The site on the ribosomal silencing factor RsfS poses a mixed chemical problem. Aromatic and aliphatic side chains from strands, helices and loops lie alongside charged and polar groups, so a binder has to cover greasy surface without stripping water from polar atoms it cannot pair. The binder here was a 125-residue nanobody, and each variant was built on and compared with the best design so far, which I call the working design. All structures and binding effects were computed, and none has been checked by experiment.

Target sequence: MELNDRQIVELACKTLAEKKAVDIKIIEVVGMTDITDYFIVCSGRSMPQVKALCENLEEKMEENGVFARRKEGAETGRWIVIDYLNVVVHIFHHETREFYQLDKLWNNGNNVVDYGE

Starting nanobody: EVQLVESGGGLVQPGGSLRLSCAASGFTVFLYNVAWFRQAPGKEREGVSGIFALLRKIYYADSVKGRFTISSDNAKNTVYLQMNSLRPEDTAVYYCARAAPGPPPTLPPEDFDYWGKGTLVTVSS

The two are predicted to dock like this:
């Protein structure tokens, strides 16, 4: 019935990977911030792909009873943030990801995992 | 709809303290550059302090550094400005504003697209 945080992370990453998101990373931020427990970071090759990744992720999550508290940036396709409470998903256009380097900023040496490797 | 609602202004004596709150709705404070500006009578609106928590960036104008502290509470989606050691020249209407995501090199008001209505701070004997 209810998915736990790890199950939500796995569902999100699986969905993003199936839709060809690039370089999916899971960042455990427990103890580094109180905003959430996990960031998921990935890229799309184009702004339309970034928007499509968001739409497909939301559809799959909603099919499993998981609803975003908030969604930001969907209209531009440069950086979409989807807040699932204890999991926050970041879908970047690849150029925007390179500029901000969010996964380096929140890396403590032991808390970043590549999905699919 | 994006909204920013300031509160906490009032009358205080020199050397006193106030805490301003900016309650945000329609967007997640953590994900945006949110800043405080102020405008004294007859003067231009000027940047006071900004926070972009996701990028771990906090910014202060030189005139308030060491006296003011900006912070955010993600559960309440609220940004705070703790103002200590207040001076008469701090008297102004204080505005909360939001800009699109990006590193804030300065606090120019033209980079901010949503503004609150402001809260009056008066520092007087």

Numbering is sequential along each chain and follows no antibody scheme. The starting nanobody could not be placed reliably on the target, so there were no initial contacts to reason from.

## Variant 1: Leu54Ala

Leu54Ala, in the nanobody's CDR2, weakened predicted binding. Alanine cuts a branched hydrophobic side chain back to a methyl group, which may have removed useful nonpolar surface. Neither design had a dependable pose, so that is only a guess. The mutation was dropped.

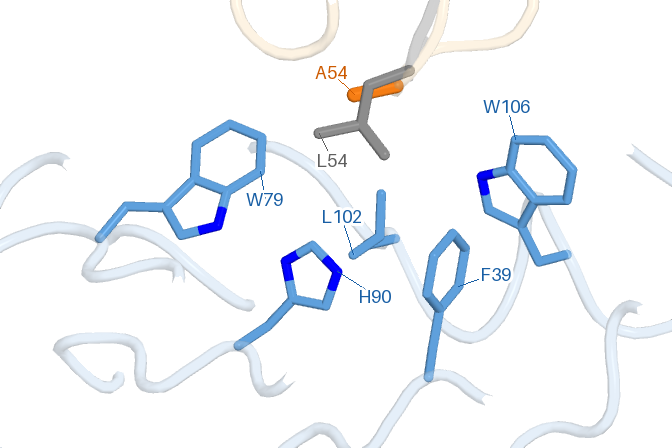
Leu54Ala near target Phe39, Trp79, His90, Leu102 and Trp106, with the old side chain gray, the new one orange and target residues blue. Each close-up shows one of several predicted models, with close polar atoms joined by dashes; the discussion ignores those that don't recur across predictions.

## Variant 2: Pro104Arg

With Pro104Arg in CDR3, predicted binding was essentially unchanged. Trading a rigid ring for a long, positively charged side chain is a big chemical step, but the binding mode remained unresolved. Proline stayed.

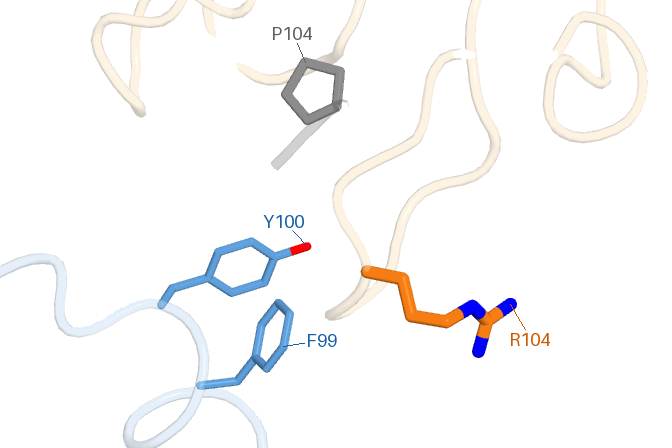
Pro104Arg near target Phe99 and Tyr100, with the old binder laid onto the new pose.

## Variant 3: Leu55Gln and Gly102Asn

Combining Leu55Gln in CDR2 with Gly102Asn in CDR3 gave a poorer predicted binder. One mutation made a hydrophobic position polar, and the other took away some of glycine's backbone freedom. There were no trustworthy contacts to separate their effects, and neither was kept.

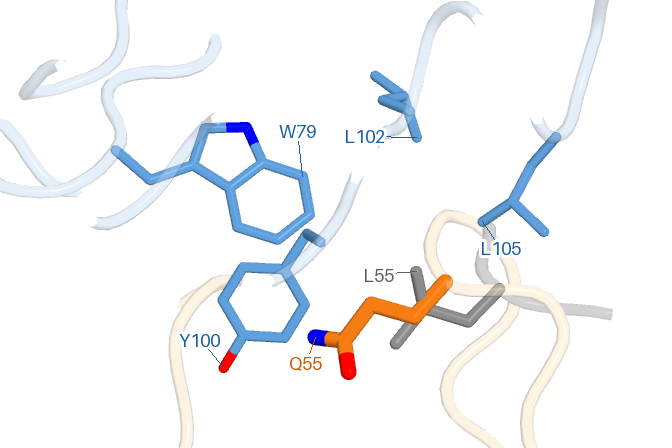
Leu55Gln with target Trp79, Tyr100, Leu102 and Leu105.

## Variant 4: Thr28Ser and Leu55Gln

Predicted affinity was lower when Thr28Ser in CDR1 accompanied Leu55Gln. The first mutation removes only a methyl group, and the second had now appeared in two unfavorable pairs. That casts suspicion on Gln55, although it was never tested alone and the pose was again uncertain. Both were discarded.

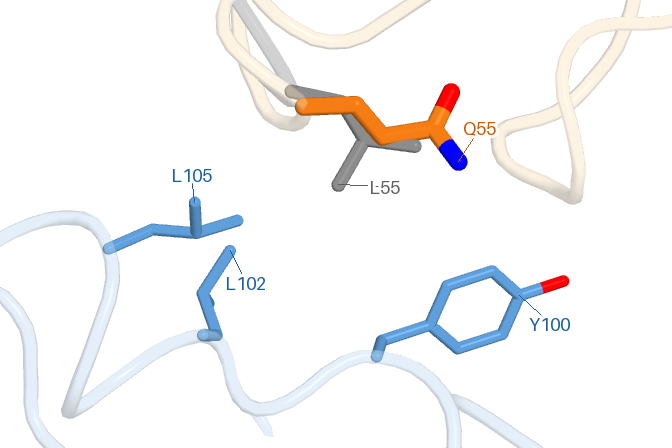
Leu55Gln beside target Tyr100, Leu102 and Leu105.

## Variant 5: Pro101Ser and Gly102Ser

The adjacent CDR3 mutations Pro101Ser and Gly102Ser reduced predicted binding. Proline restricts the backbone and glycine allows unusual turns, so a pair of serines could have changed the loop's preferred shape. No reliable complex was available to check this, and the original residues remained.

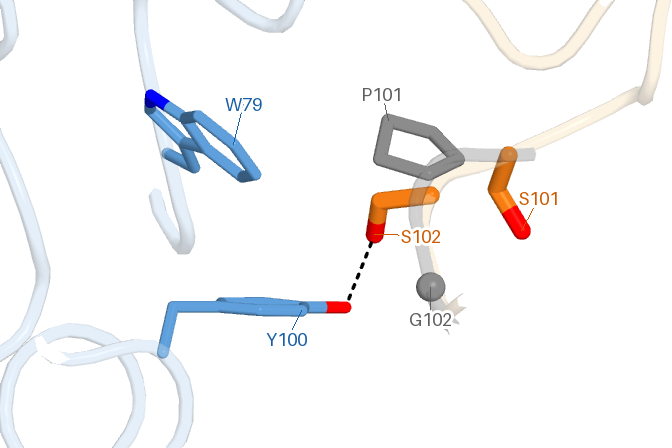
Pro101Ser and Gly102Ser near target Trp79 and Tyr100.

## Variant 6: Leu55Lys and Pro101Tyr

Together, Leu55Lys and Pro101Tyr were computed to be unfavorable. They put a charge in CDR2 and a bulky ring in CDR3, and the nanobody still found no settled position. Every variant replacing Leu55 with something polar had fared worse, but always with a second mutation that could have been responsible. The working design was still the starting sequence.

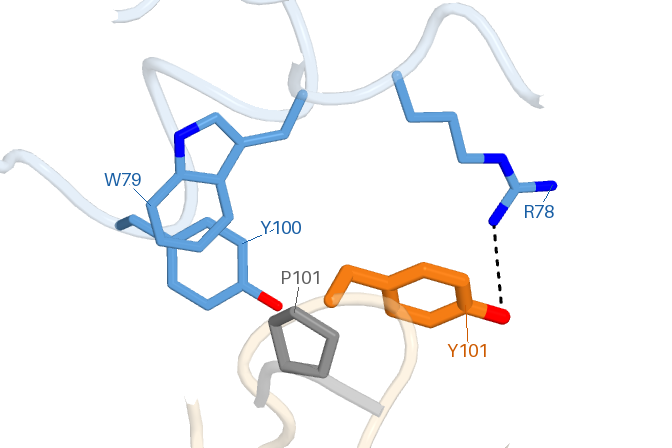
Pro101Tyr with target Arg78, Trp79 and Tyr100.

## Variant 7: Gly26His

Gly26His, in CDR1, left predicted affinity about where it was. This variant did adopt a defined pose, in which the backbone of His26 hydrogen-bonded to target Arg70. A backbone bond does not require a histidine side chain, which may be why the ring offered no clear advantage. It was not carried forward.

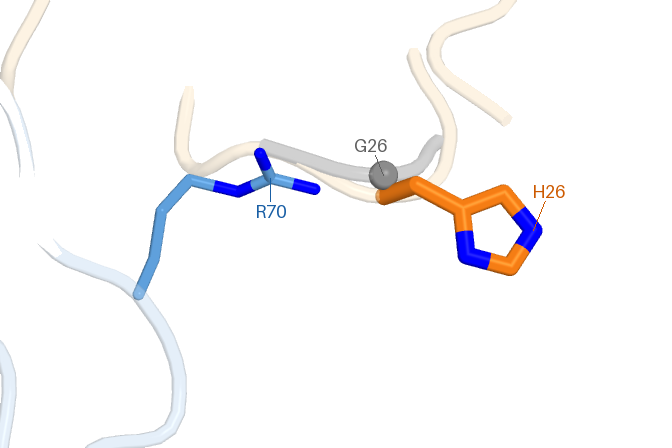
Gly26His and target Arg70, with the old binder laid onto the new pose.

## Variant 8: Asn33Leu

Asn33Leu made no appreciable difference to predicted binding. It replaced a CDR1 amide with a hydrophobic group of similar size, but the docking stayed ambiguous and gave no structural explanation. Asn33 was retained.

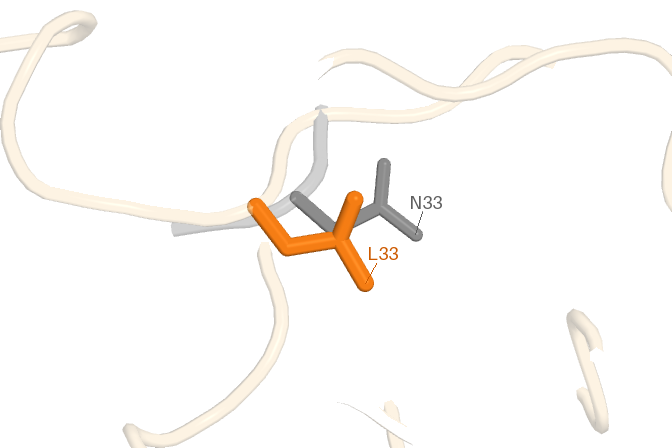
Asn33Leu, with no target residue close enough to be drawn.

## Variant 9: Leu54Trp

Predicted binding was weaker with Leu54Trp. Both shrinking and enlarging this CDR2 side chain had now been unfavorable, which suggests that leucine's size and shape mattered more than hydrophobicity alone. That inference had no firm pose behind it. Leucine stayed in place.

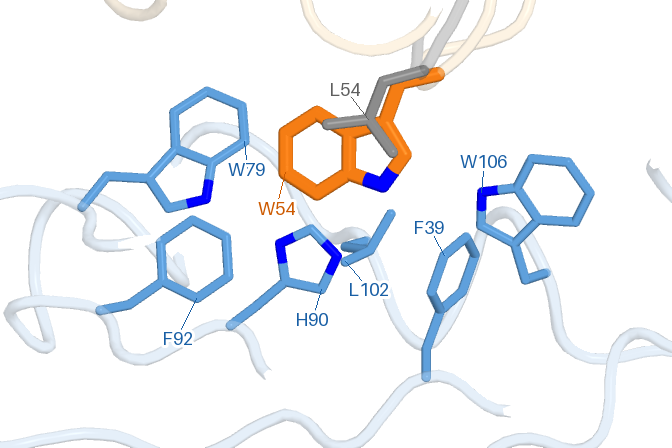
Leu54Trp among target Phe39, Trp79, His90, Phe92, Leu102 and Trp106.

## Variant 10: Phe30Leu

Phe30Leu in CDR1 made predicted binding much stronger. The nanobody now took up a well-defined position, with Leu30 resting against Ile35 in a target loop. Its neighbor Leu31 lay against target Glu72, Trp79 and Val81, while Pro103 in CDR3 met target Phe99.

Leucine against isoleucine is a natural nonpolar pairing, but one small contact seems unlikely to explain so large a gain. Perhaps the smaller side chain let the whole loop seat itself while position 31 was leucine. This became the working design.

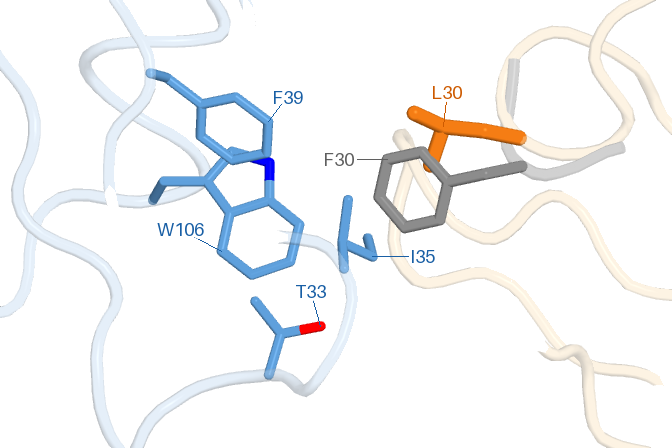
Phe30Leu with target Thr33, Ile35, Phe39 and Trp106.

## Variant 11: Pro103Leu

Predicted affinity was far lower after Pro103Leu in CDR3. Pro103 had sat against Phe99 on a target helix, and with leucine the complex no longer had a credible pose. Proline rings fit well against aromatic faces and also constrain the backbone. Since leucine is hydrophobic too, the loss probably reflected ring shape or the conformation of this proline-rich loop. The working design kept Pro103.

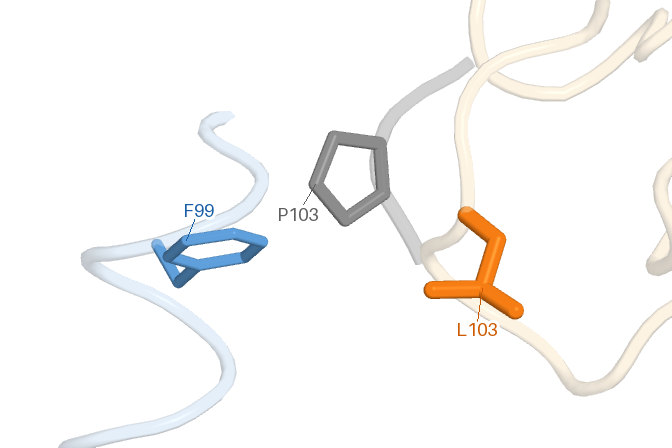
Pro103Leu near target Phe99, with the variant laid onto the earlier design's pose.

## Variant 12: Leu31Tyr

Leu31Tyr, made next to Leu30 in CDR1, gave a poorer predicted binder. Where leucine had touched target Glu72, Trp79 and Val81, tyrosine reached Val81, Val88 and His90 on the target's strands, and the nanobody shifted.

In CDR2, Phe52 gained contact with target Trp79, and Leu54 gained target Trp106 while losing His90. Framework residue Asn74 lost its hydrogen bond to the backbone of target Ile35, along with the bond from its own backbone to target Arg70. The new packing apparently did not repay what the shift cost, and the mutation was set aside.

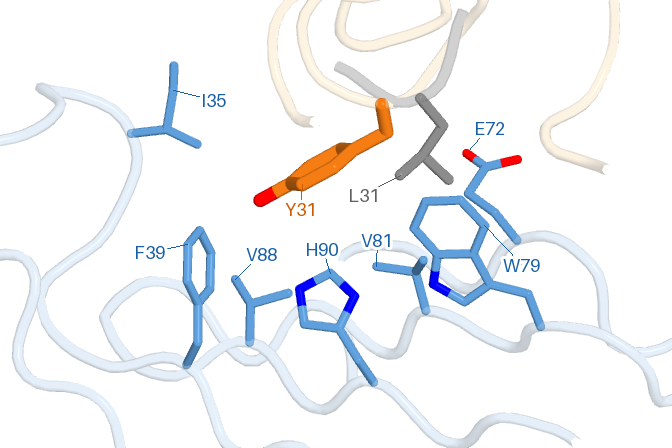
Leu31Tyr with target Ile35, Phe39, Glu72, Trp79, Val81, Val88 and His90.

## Variant 13: Leu30Phe and Leu31Tyr

Making Leu30Phe and Leu31Tyr together improved predicted binding. Leu30 had reached only target Ile35, whereas Phe30 also engaged Phe39 and Trp106. Tyr31 gave up leucine's contacts with Glu72 and Trp79 and lay against Ile35, Val81, Val88 and His90. Elsewhere, the nanobody's Phe52 picked up target Trp79, and Asn74 exchanged its hydrogen bonds to Ile35 and Arg70 for one to target Asp34.

All four combinations had now been seen. With Leu31, leucine was much the better residue at position 30, but with Tyr31, phenylalanine was preferred. A plausible reading is that tyrosine seated the loop so that the larger ring could reach the target's aromatic residues. The two positions had to be judged as a pair, and both mutations entered the working design.

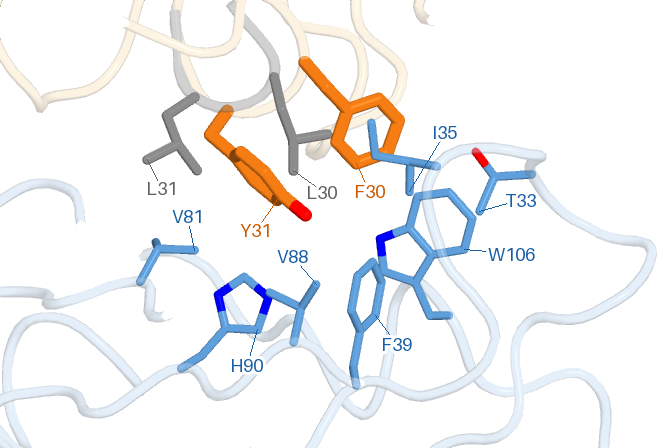
Leu30Phe and Leu31Tyr with target Ile35, Phe39, Val81, Val88, His90 and Trp106.

## Variant 14: Arg56Lys

The CDR2 mutation Arg56Lys was computed to be roughly neutral. Both side chains lay along Leu105 and Trp106 of a target helix, and lysine added a hydrogen bond to the Leu105 backbone. The long aliphatic stem they share probably did the useful work, with the extra bond bringing no evident benefit. Arg56 was kept.

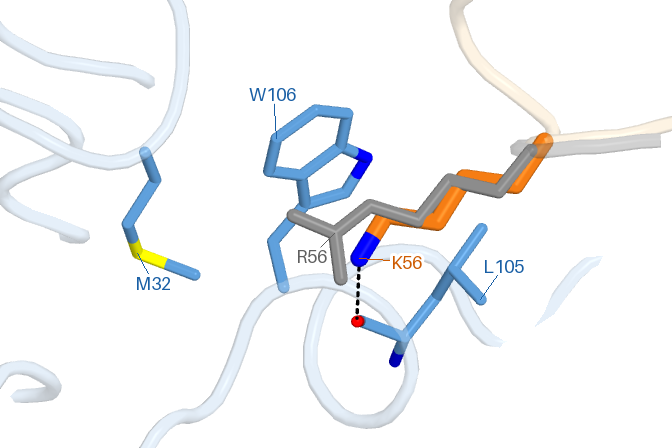
Arg56Lys beside target Met32, Leu105 and Trp106.

## Variant 15: Tyr31Ser

Tyr31Ser sharply reduced predicted binding. Tyrosine had covered target Ile35, Val81, Val88 and His90, and with serine the nanobody lost its defined placement altogether. Serine retains a hydroxyl but cannot span that largely nonpolar patch, so the ring's bulk appears to have been what counted. Tyr31 remained.

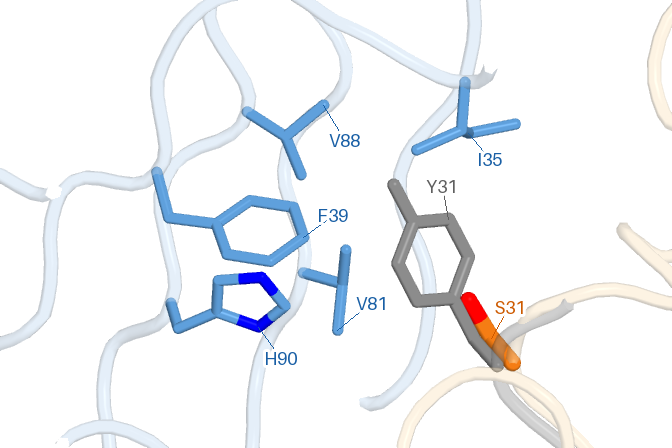
Tyr31Ser with target Ile35, Phe39, Val81, Val88 and His90.

## Variant 16: Phe30Tyr

Predicted affinity was lower with Phe30Tyr. Tyr30 hydrogen-bonded to target Thr33 and still touched Ile35, but it lost phenylalanine's contacts with Phe39 and Trp106. The bond between nanobody Asn74 and target Asp34 also disappeared. Satisfying the added hydroxyl may have drawn the ring away from its aromatic partners, a poor trade for a hydrogen bond. The working design kept Phe30.

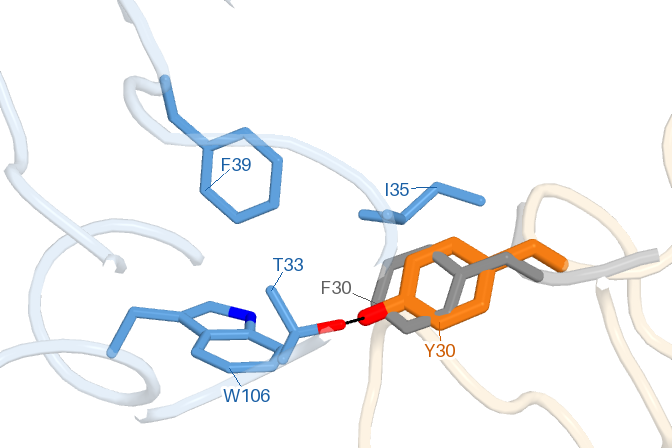
Phe30Tyr with target Thr33, Ile35, Phe39 and Trp106.

## Variant 17: Pro101Gln

Pro101Gln in CDR3 produced a better predicted binder. Proline had made no consistent contact with the target, while glutamine lay against Trp79. Its longer side chain can rest on an indole ring and leave the amide exposed to water, and a freer backbone may also have helped. Serine and tyrosine had been tried here only in double mutants of the starting sequence, so they were not a fair comparison. Gln101 was adopted.

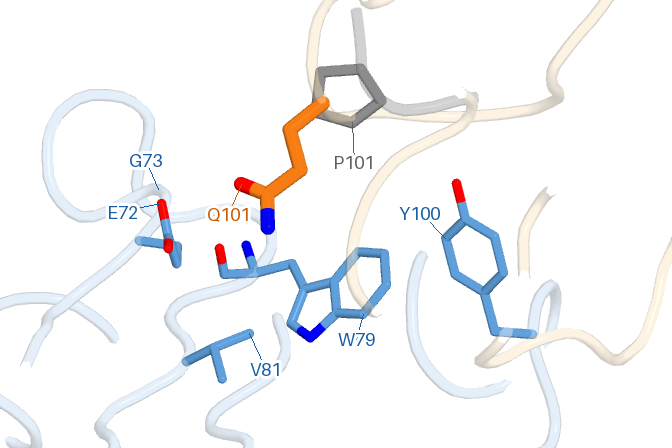
Pro101Gln with target Glu72, Gly73, Trp79, Val81 and Tyr100.

## What this target wants from a binder

The best design overall was variant 17, a far better predicted binder than the start, with a well-defined modeled interface. Because position 30 had returned to phenylalanine, it differed from the start only by Leu31Tyr and Pro101Gln.

Final nanobody: EVQLVESGGGLVQPGGSLRLSCAASGFTVFYYNVAWFRQAPGKEREGVSGIFALLRKIYYADSVKGRFTISSDNAKNTVYLQMNSLRPEDTAVYYCARAAQGPPPTLPPEDFDYWGKGTLVTVSS

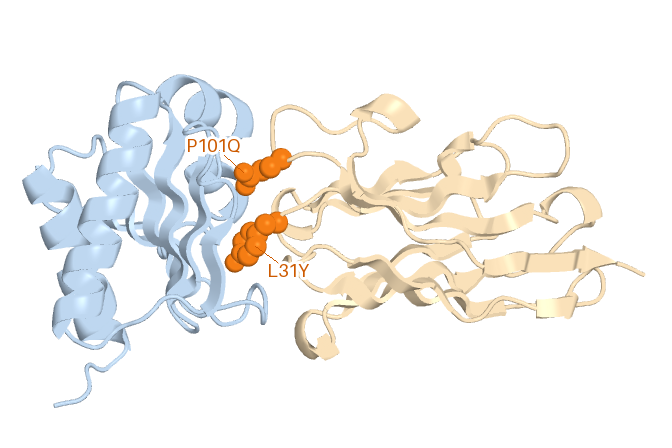
The whole final complex, with the target pale blue, the binder pale orange and the side chains that differ from the start as orange spheres.

The predictions favored a pair of aromatic residues in CDR1, with Phe30 against target Ile35, Phe39 and Trp106, and Tyr31 across Val81, Val88 and His90. In CDR2 they favored leucine at 54, which in the final model nestled among target Phe39, Trp79, His90, Leu102 and Trp106. Leu55 met target Tyr100 and Leu105, though its value was never isolated, and position 56 accepted either arginine or lysine. Target Trp79 was also covered by Phe52 and Gln101. In CDR3, proline was strongly preferred to leucine at 103, although it was Pro104 that touched target Phe99 in the final model.

Hydrogen bonds accompanied this packing. The nanobody's backbone at Gly26, Thr28, Leu54 and Gly102 bonded to target Arg70, Glu72, Trp106 and Tyr100, respectively. Tyr32 also bonded to target Glu72, Arg56 to the Leu105 backbone, and Asn74 to Asp34.

The predictions argued against a small polar residue at 31, an added hydroxyl at 30, a much smaller or larger side chain at 54, leucine at 103 and, more tentatively, polar residues at 55. Above all, they favored close-fitting nonpolar contact over an extra hydrogen bond, with positions 30 and 31 chosen together.